# Substitutions in a nanobody against a rhodanese domain

## The starting design

The starting design was a 113-residue nanobody (VHH) set against the rhodanese domain of the tRNA sulfurtransferase from Aeromonas hydrophila subsp. hydrophila. All structures and binding outcomes described here were computed, and none was measured.

Target sequence: SGDNEVILDIRSMDEHNEKPLLVEGREVMHIPFFKLTTAFGDLPKEKTYLLYCDRGVMSKLQALYLKEKGFANVKVYRP

Starting nanobody: QVQLQESGGGLVQAGGSLRLSCAASGNSISLYIMGWYRQAPGKEREFVAAIERDGRTDYADSVKGRFTISRDNAKNTVYLQMNSLKPEDTAVYYCASFPEMYWGQGTQVTVSS

Modelled complex:
Amino acid sequence: SGDNEVILDIRSMDEHNEKPLLVEGREVMHIPFFKLTTAFGDLPKEKTYLLYCDRGVMSKLQALYLKEKGFANVKVYRP
Amino acid sequence: QVQLQESGGGLVQAGGSLRLSCAASGNSISLYIMGWYRQAPGKEREFVAAIERDGRTDYADSVKGRFTISRDNAKNTVYLQMNSLKPEDTAVYYCASFPEMYWGQGTQVTVSS
Repeated sequence: SGDNEVILDIRSMDEHNEKPLLVEGREVMHIPFFKLTTAFGDLPKEKTYLLYCDRGVMSKLQALYLKEKGFANVKVYRP
Repeated sequence: QVQLQESGGGLVQAGGSLRLSCAASGNSISLYIMGWYRQAPGKEREFVAAIERDGRTDYADSVKGRFTISRDNAKNTVYLQMNSLKPEDTAVYYCASFPEMYWGQGTQVTVSS
């Protein structure tokens, strides 16, 4: 369900501040990529996190890494 | 490309302090987000601290208030000041640059109880 999906902006703080990600009708969180693998396990497990970055490369790499660590609640967001 | 070399690790008693340095060569650190990570035996590498190009900082909850990351672009060096050290801070500490993910060799920090 879309209601249990959260867009997770993983861009740096500089990128986030310069061009905030705004998606109508969707919850958007920000956790920079450099701390993501340490922070991800503390997030609510009932939700699915759709990883966003400008080009998709970092979000794809991070999603694969998180899945290798055993997290199933992660996907890539491609607007 | 940038090459990173950590120094300043060692053995310290609980409650003590250490300052780690990460010397960069090959390019200016002003172009990069700089960070510190650590890996204890038998554990996964974990985020410790990061400093953005504009100087904004971020920390893992476990070190917040005790550790301070700083950068000196003129010396092309990043620092991690570690105060109030605990045995659980024992790890190899790595310096890293982003987005082009360059890593140092690591420096051992051992905190005795």

Positions are numbered sequentially along each chain, without an antibody numbering scheme.

The nanobody used both its loops and its framework. Its I33 in CDR1 and F98 in CDR3 lay against target F33 and F34, while A50 in CDR2 also touched F34, and M101 in CDR3 met target M58. From the framework, Y37 hydrogen-bonded to the backbone of target F34, and E44 formed a salt bridge with target K69. Framework F47 rested on target F34, K35 and T38, making a backbone hydrogen bond to T38.

CDR2 supplied a run of charged side chains. Its E52, R56 and D58 all touched target M13, and D58 paired with target K35. Binder E52 and D54 lay near another acid, target D14. Each mutant was compared with the parent sequence, meaning the best design at that point.

## D58M

With D58M, predicted binding to the target got much worse. Binder D58 had lain against target M13 and formed a salt bridge with K35, in a target loop. Methionine offered no charge to pair with that lysine, a likely cause of the loss. The mutant could not be placed reliably, so its contacts were unknown.

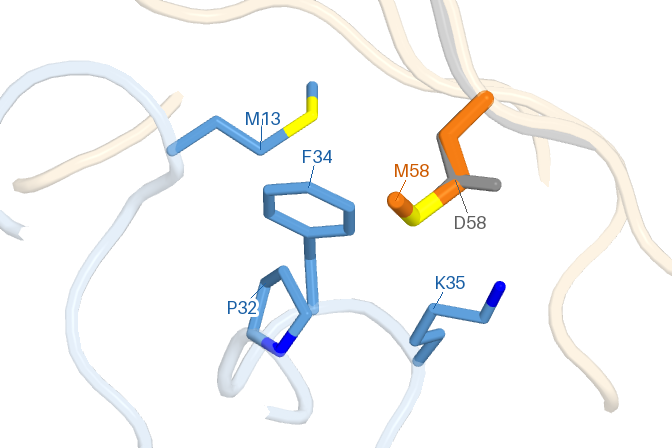
D58M laid onto the parent pose, with the old side chain in gray, the new one in orange, and target M13, P32, F34 and K35 in blue. These views use one predicted model apiece and draw its polar contacts as dashes; the text counts only contacts that most of the models share.

## F98R

Following F98R, the complex was predicted to be far less stable. Binder F98 had nestled against the rings of target F33 and F34. Arginine probably suited this nonpolar patch poorly, since taking water away from a charged group is costly, but no dependable pose emerged to show this.

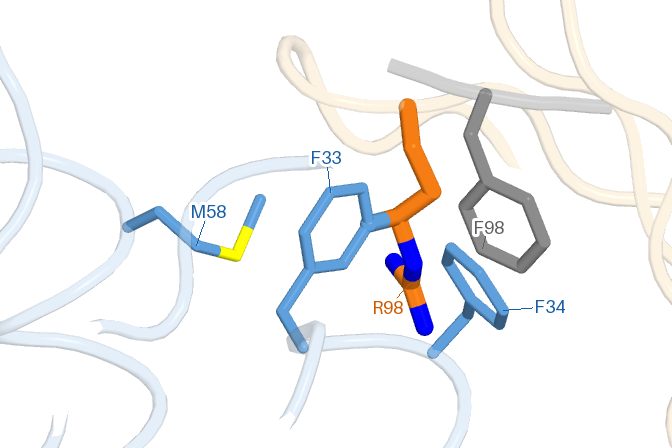
F98R with target F33, F34 and M58.

## D58L

The D58L mutant looked, in the predictions, like a much worse binder than the parent sequence. Leucine branches at the same carbon as aspartate, so it roughly kept the shape while removing the charge that paired with target K35. Its placement was uncertain, but the result suggested that shape alone was insufficient.

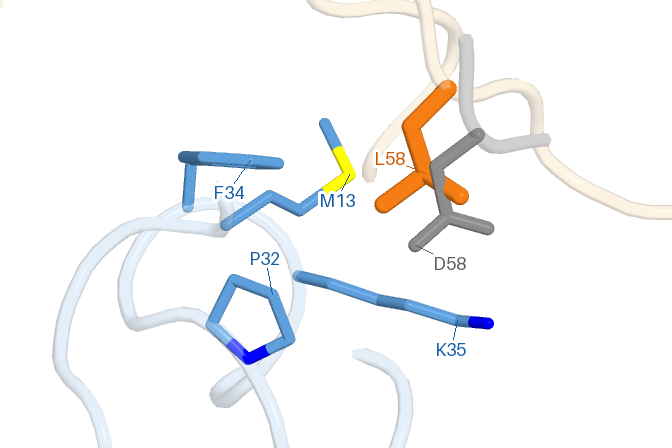
D58L with target M13, P32, F34 and K35.

## D58G

The predicted outcome for D58G was a large loss of affinity. Glycine left no side chain to meet target M13 or K35, and again no reliable pose was found. Long, branched and absent side chains had now fared alike, pointing to the missing carboxylate as the shared problem.

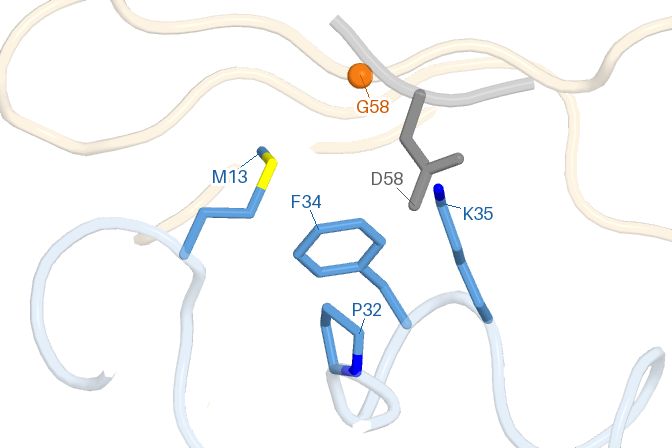
D58G with target M13, P32, F34 and K35.

## E52T

Our calculations indicated that E52T disfavored complex formation. Binder E52 had touched target M13 and D14 and hydrogen-bonded to the M13 backbone. Threonine removed a possible repulsion with D14, but may have been too short to preserve those contacts. The mutant's pose was too uncertain to check.

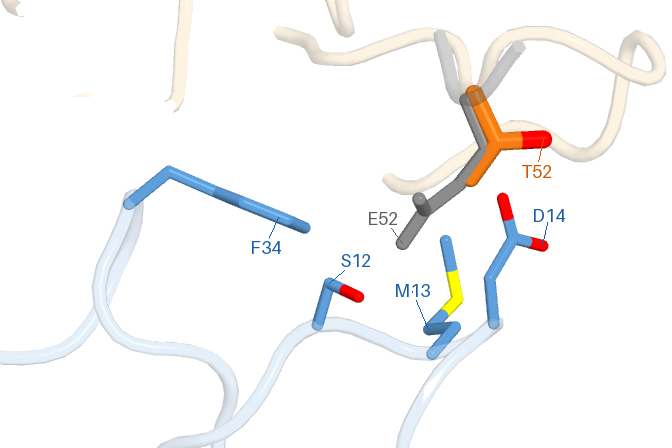
E52T laid onto the parent pose, with target S12, M13, D14 and F34.

## D54E

When it came to D54E, predicted binding got better. This CDR2 residue grew by one methylene group and still placed a negative charge near target D14. The visible gain was at binder E52, which added a hydrogen bond to the D14 backbone. The more flexible glutamate may have let the loop settle more comfortably. D54E was carried forward into the parent sequence.

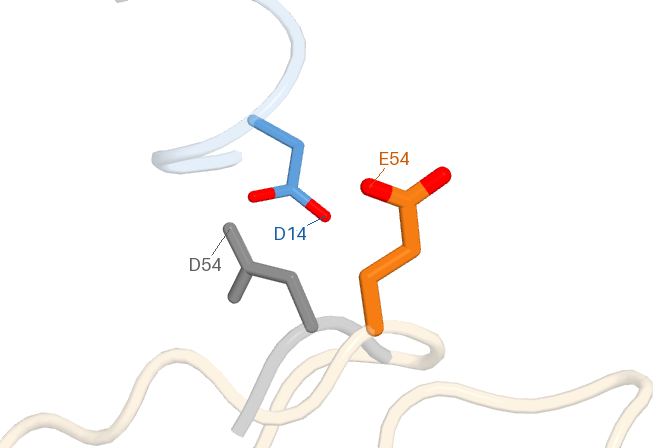
D54E with target D14.

## E52Y

Following E52Y, the modelled complex was less stable than that of the new parent sequence. Tyrosine gave up the glutamate's hydrogen bonds to the backbone of target M13 and D14, and lay against S12, F33 and F34.

The pose also shifted. Binder Y37 and R45 came against target T38, while binder E44 lost its salt bridge to K69 and approached the acidic target D42. Binder I33 left target F34, and F47 lost its hydrogen bond to T38. The new aromatic contacts apparently did not repay this wider disruption.

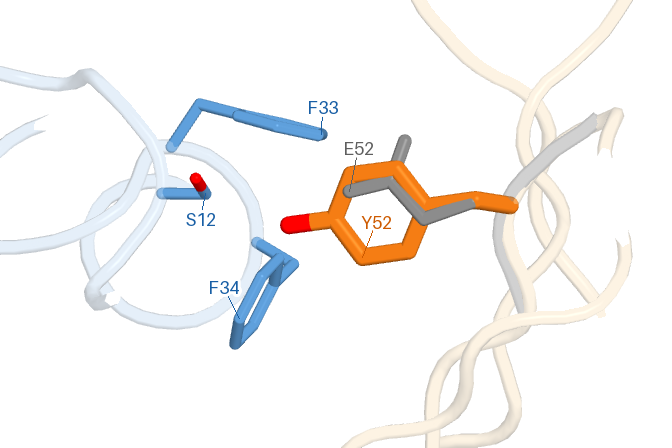
E52Y, with the old binder laid onto the new pose, beside target S12, F33 and F34.

## R56H/D58W

The R56H/D58W mutant was predicted to be a worse binder than the parent sequence. Binder H56 still touched target M13 but lacked the salt bridge to D14 that R56 made in this parent. Binder W58 spread over target M13, H30, P32, F34 and K35, at the cost of the K35 salt bridge.

Elsewhere, binder E52 and E54 gained hydrogen bonds to target S12 and D14, respectively, while I33 left target F33. The lost charge pairs plausibly outweighed the gains, although the effects of the two substitutions could not be separated.

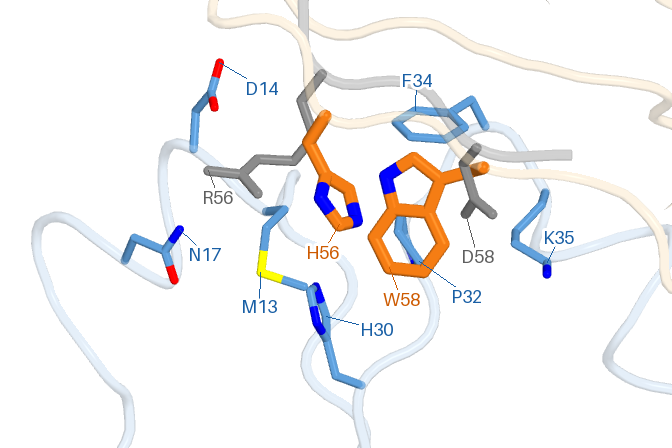
R56H/D58W with target M13, D14, N17, H30, P32, F34 and K35.

## F98R in the D54E background

For F98R in this background, the prediction was a loss of affinity. Here binder F98 touched only target F33, whereas arginine reached both F33 and F34, and binder P99 also met F33. The added contacts did not explain the outcome. As before, the cost of placing a charge on a nonpolar patch may have been responsible.

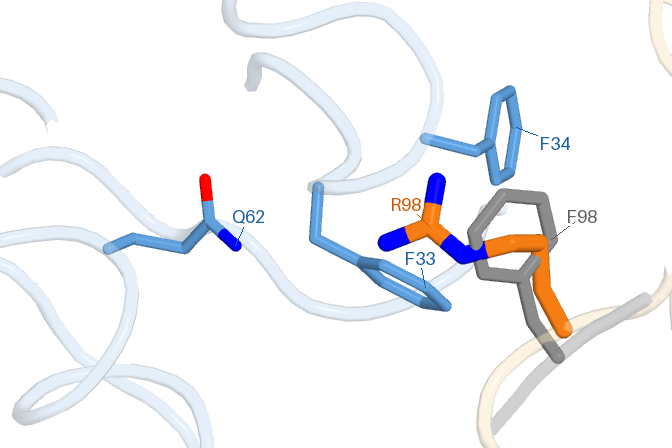
F98R with target F33, F34 and Q62.

## E54S/E100D

Our calculations indicated that E54S/E100D favored complex formation. Serine removed the negative charge at binder position 54 and hydrogen-bonded to target D14 through both its backbone and its side chain. Binder R56 gained contact with target N17, while E52 lost its bond to the D14 backbone.

Position 100, in CDR3, made no lasting target contact with either side chain. Exchanging repulsion for hydrogen bonding at position 54 offered a plausible explanation, but neither substitution was tested alone. Both were carried forward into the parent sequence.

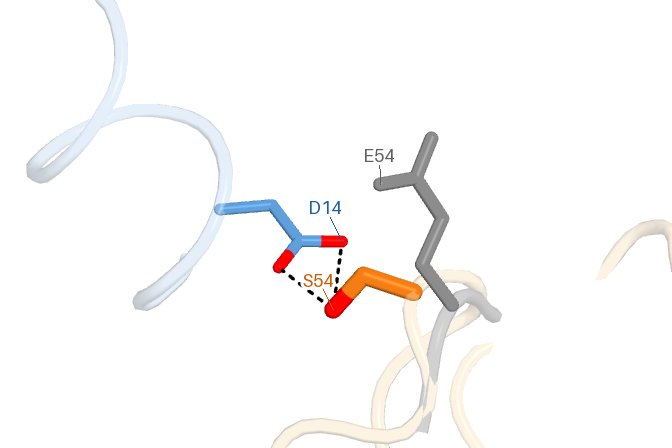
E54S with target D14.

## R53L

With R53L, predicted binding stayed about where it was. Arginine and leucine alike only grazed target D14 from this CDR2 position, which probably explains why the charge mattered little. Binder E52 regained its hydrogen bond to the D14 backbone without evident benefit, and the substitution was not kept.

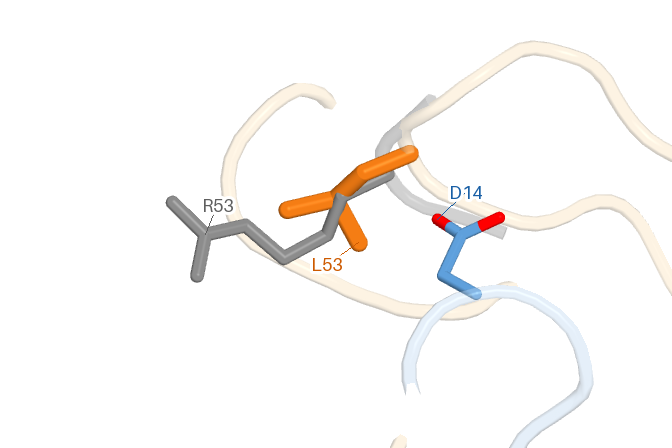
R53L with target D14.

## I33F/R56D

Following I33F/R56D, the computed complex was far less stable. The new phenylalanine in CDR1 touched target F33 and F34, as isoleucine had. At binder position 56, aspartate replaced the salt bridge to target D14 with a meeting of like charges, and contacts with M13 and N17 disappeared.

Binder S54 also lost its backbone bond to target D14, and F47 no longer rested on T38. Binder E52 left target S12 but bonded to the D14 backbone. Charge reversal was a likely contributor, although a penalty from the larger ring could not be excluded.

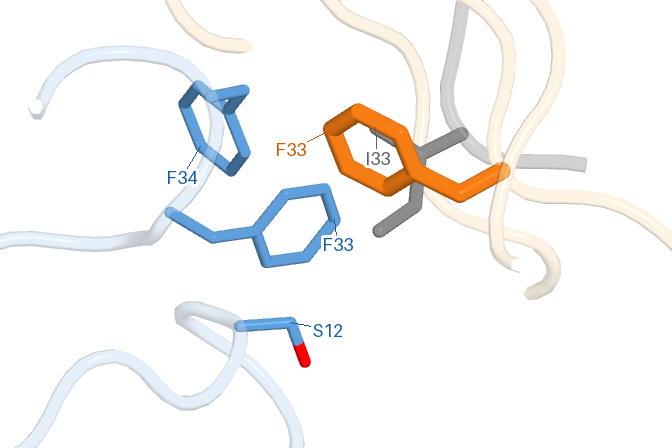
I33F with target S12, F33 and F34.

## F98L

In the predictions, F98L looked like neither a better nor a worse binder than the parent sequence. Leucine kept the contacts with target F33 and F34. Binder Y59 gained a backbone hydrogen bond to target K35 and P99 met F33, while F47 stopped resting on T38. Alongside F98R, this suggested that position 98 needed nonpolar character more than an aromatic ring. The parent sequence retained F98.

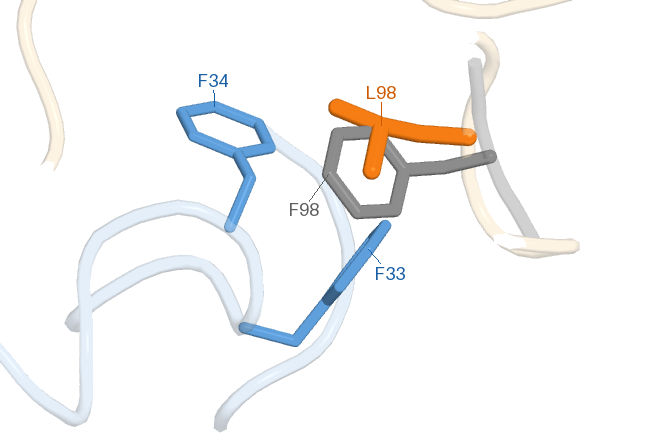
F98L with target F33 and F34.

## A50G

The predicted outcome for A50G was a large loss of affinity. The methyl group of binder A50 had touched target F34, whereas glycine made no steady contact. Binder D58 also drew away from F34, and F47 lost its side-chain seat on target T38. Removing even this small group may have left a cavity beside the ring or loosened the binder's backbone.

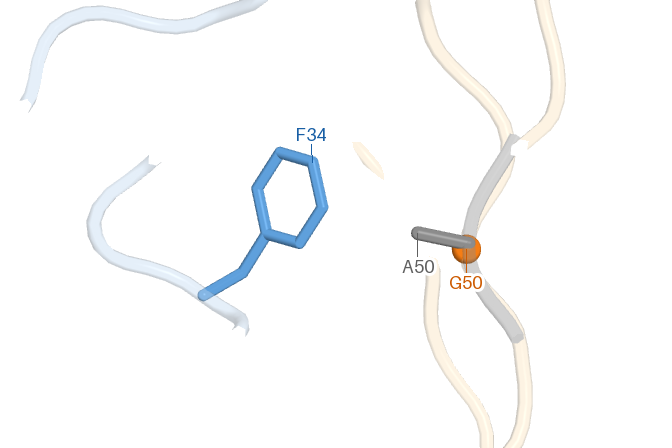
A50G with target F34.

## E52L/P99R

Our calculations indicated that E52L/P99R strongly disfavored complex formation. Binder L52 still touched target S12, M13 and D14 and added F34, but lacked the hydrogen bond to the M13 backbone. In CDR3, P99 had only brushed target M58, and arginine found no steady partner.

Packing of binder F47 against target T38 and of R56 against N17 was lost, along with the S54 backbone bond to D14. Either the missing polar group at position 52 or the loss of proline's rigidity could have contributed.

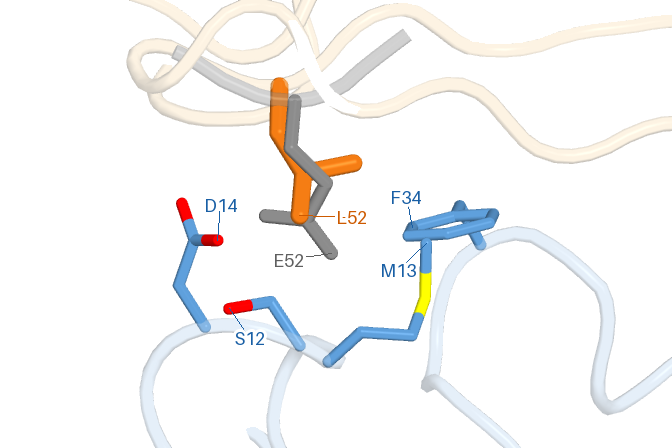
E52L with target S12, M13, D14 and F34.

## D58L/P99V

As for D58L/P99V, predicted binding got much worse. Binder L58 touched target M13, P32 and K35, but lost the F34 contact and the K35 salt bridge. Valine at binder position 99 lost proline's glancing contact with target M58 and made no lasting one. The result agreed with the earlier D58 mutants, although P99V may have added a cost of its own.

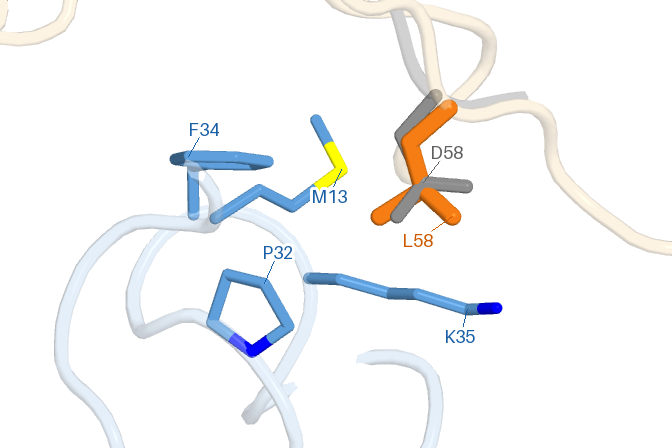
D58L with target M13, P32, F34 and K35.

## The best design and what the target wants

The best design carried D54S/E100D relative to the start, reached through D54E and then E54S/E100D. It was predicted to bind far better than the starting nanobody, and its interface was modelled with confidence.

Final nanobody: QVQLQESGGGLVQAGGSLRLSCAASGNSISLYIMGWYRQAPGKEREFVAAIERSGRTDYADSVKGRFTISRDNAKNTVYLQMNSLKPEDTAVYYCASFPDMYWGQGTQVTVSS

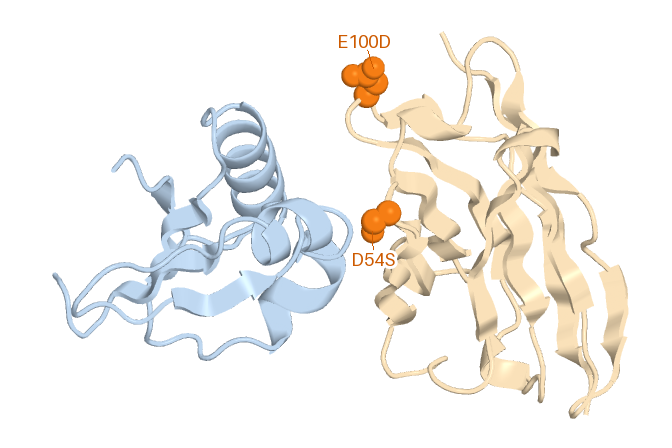
The final complex, with the target in pale blue, the binder in pale orange and the side chains that differ from the start as orange spheres.

The predictions favored nonpolar cover for target F33 and F34, supplied by binder I33, F47, A50 and either phenylalanine or leucine at position 98. The framework's polar contacts through Y37 and E44 persisted in the best design, though neither position was varied.

Beside that patch, they favored specific polar partners in CDR2: D58 for target K35, E52 for the M13 backbone and, on the evidence of paired substitutions, S54 and R56 for D14. They disfavored removing the acid at binder position 58, glycine at 50, arginine at 98, the replacements tried at 52 and, less certainly, an acid at 56. Broader contact did not improve predicted binding when it displaced these salt bridges or the hydrogen bond to the M13 backbone.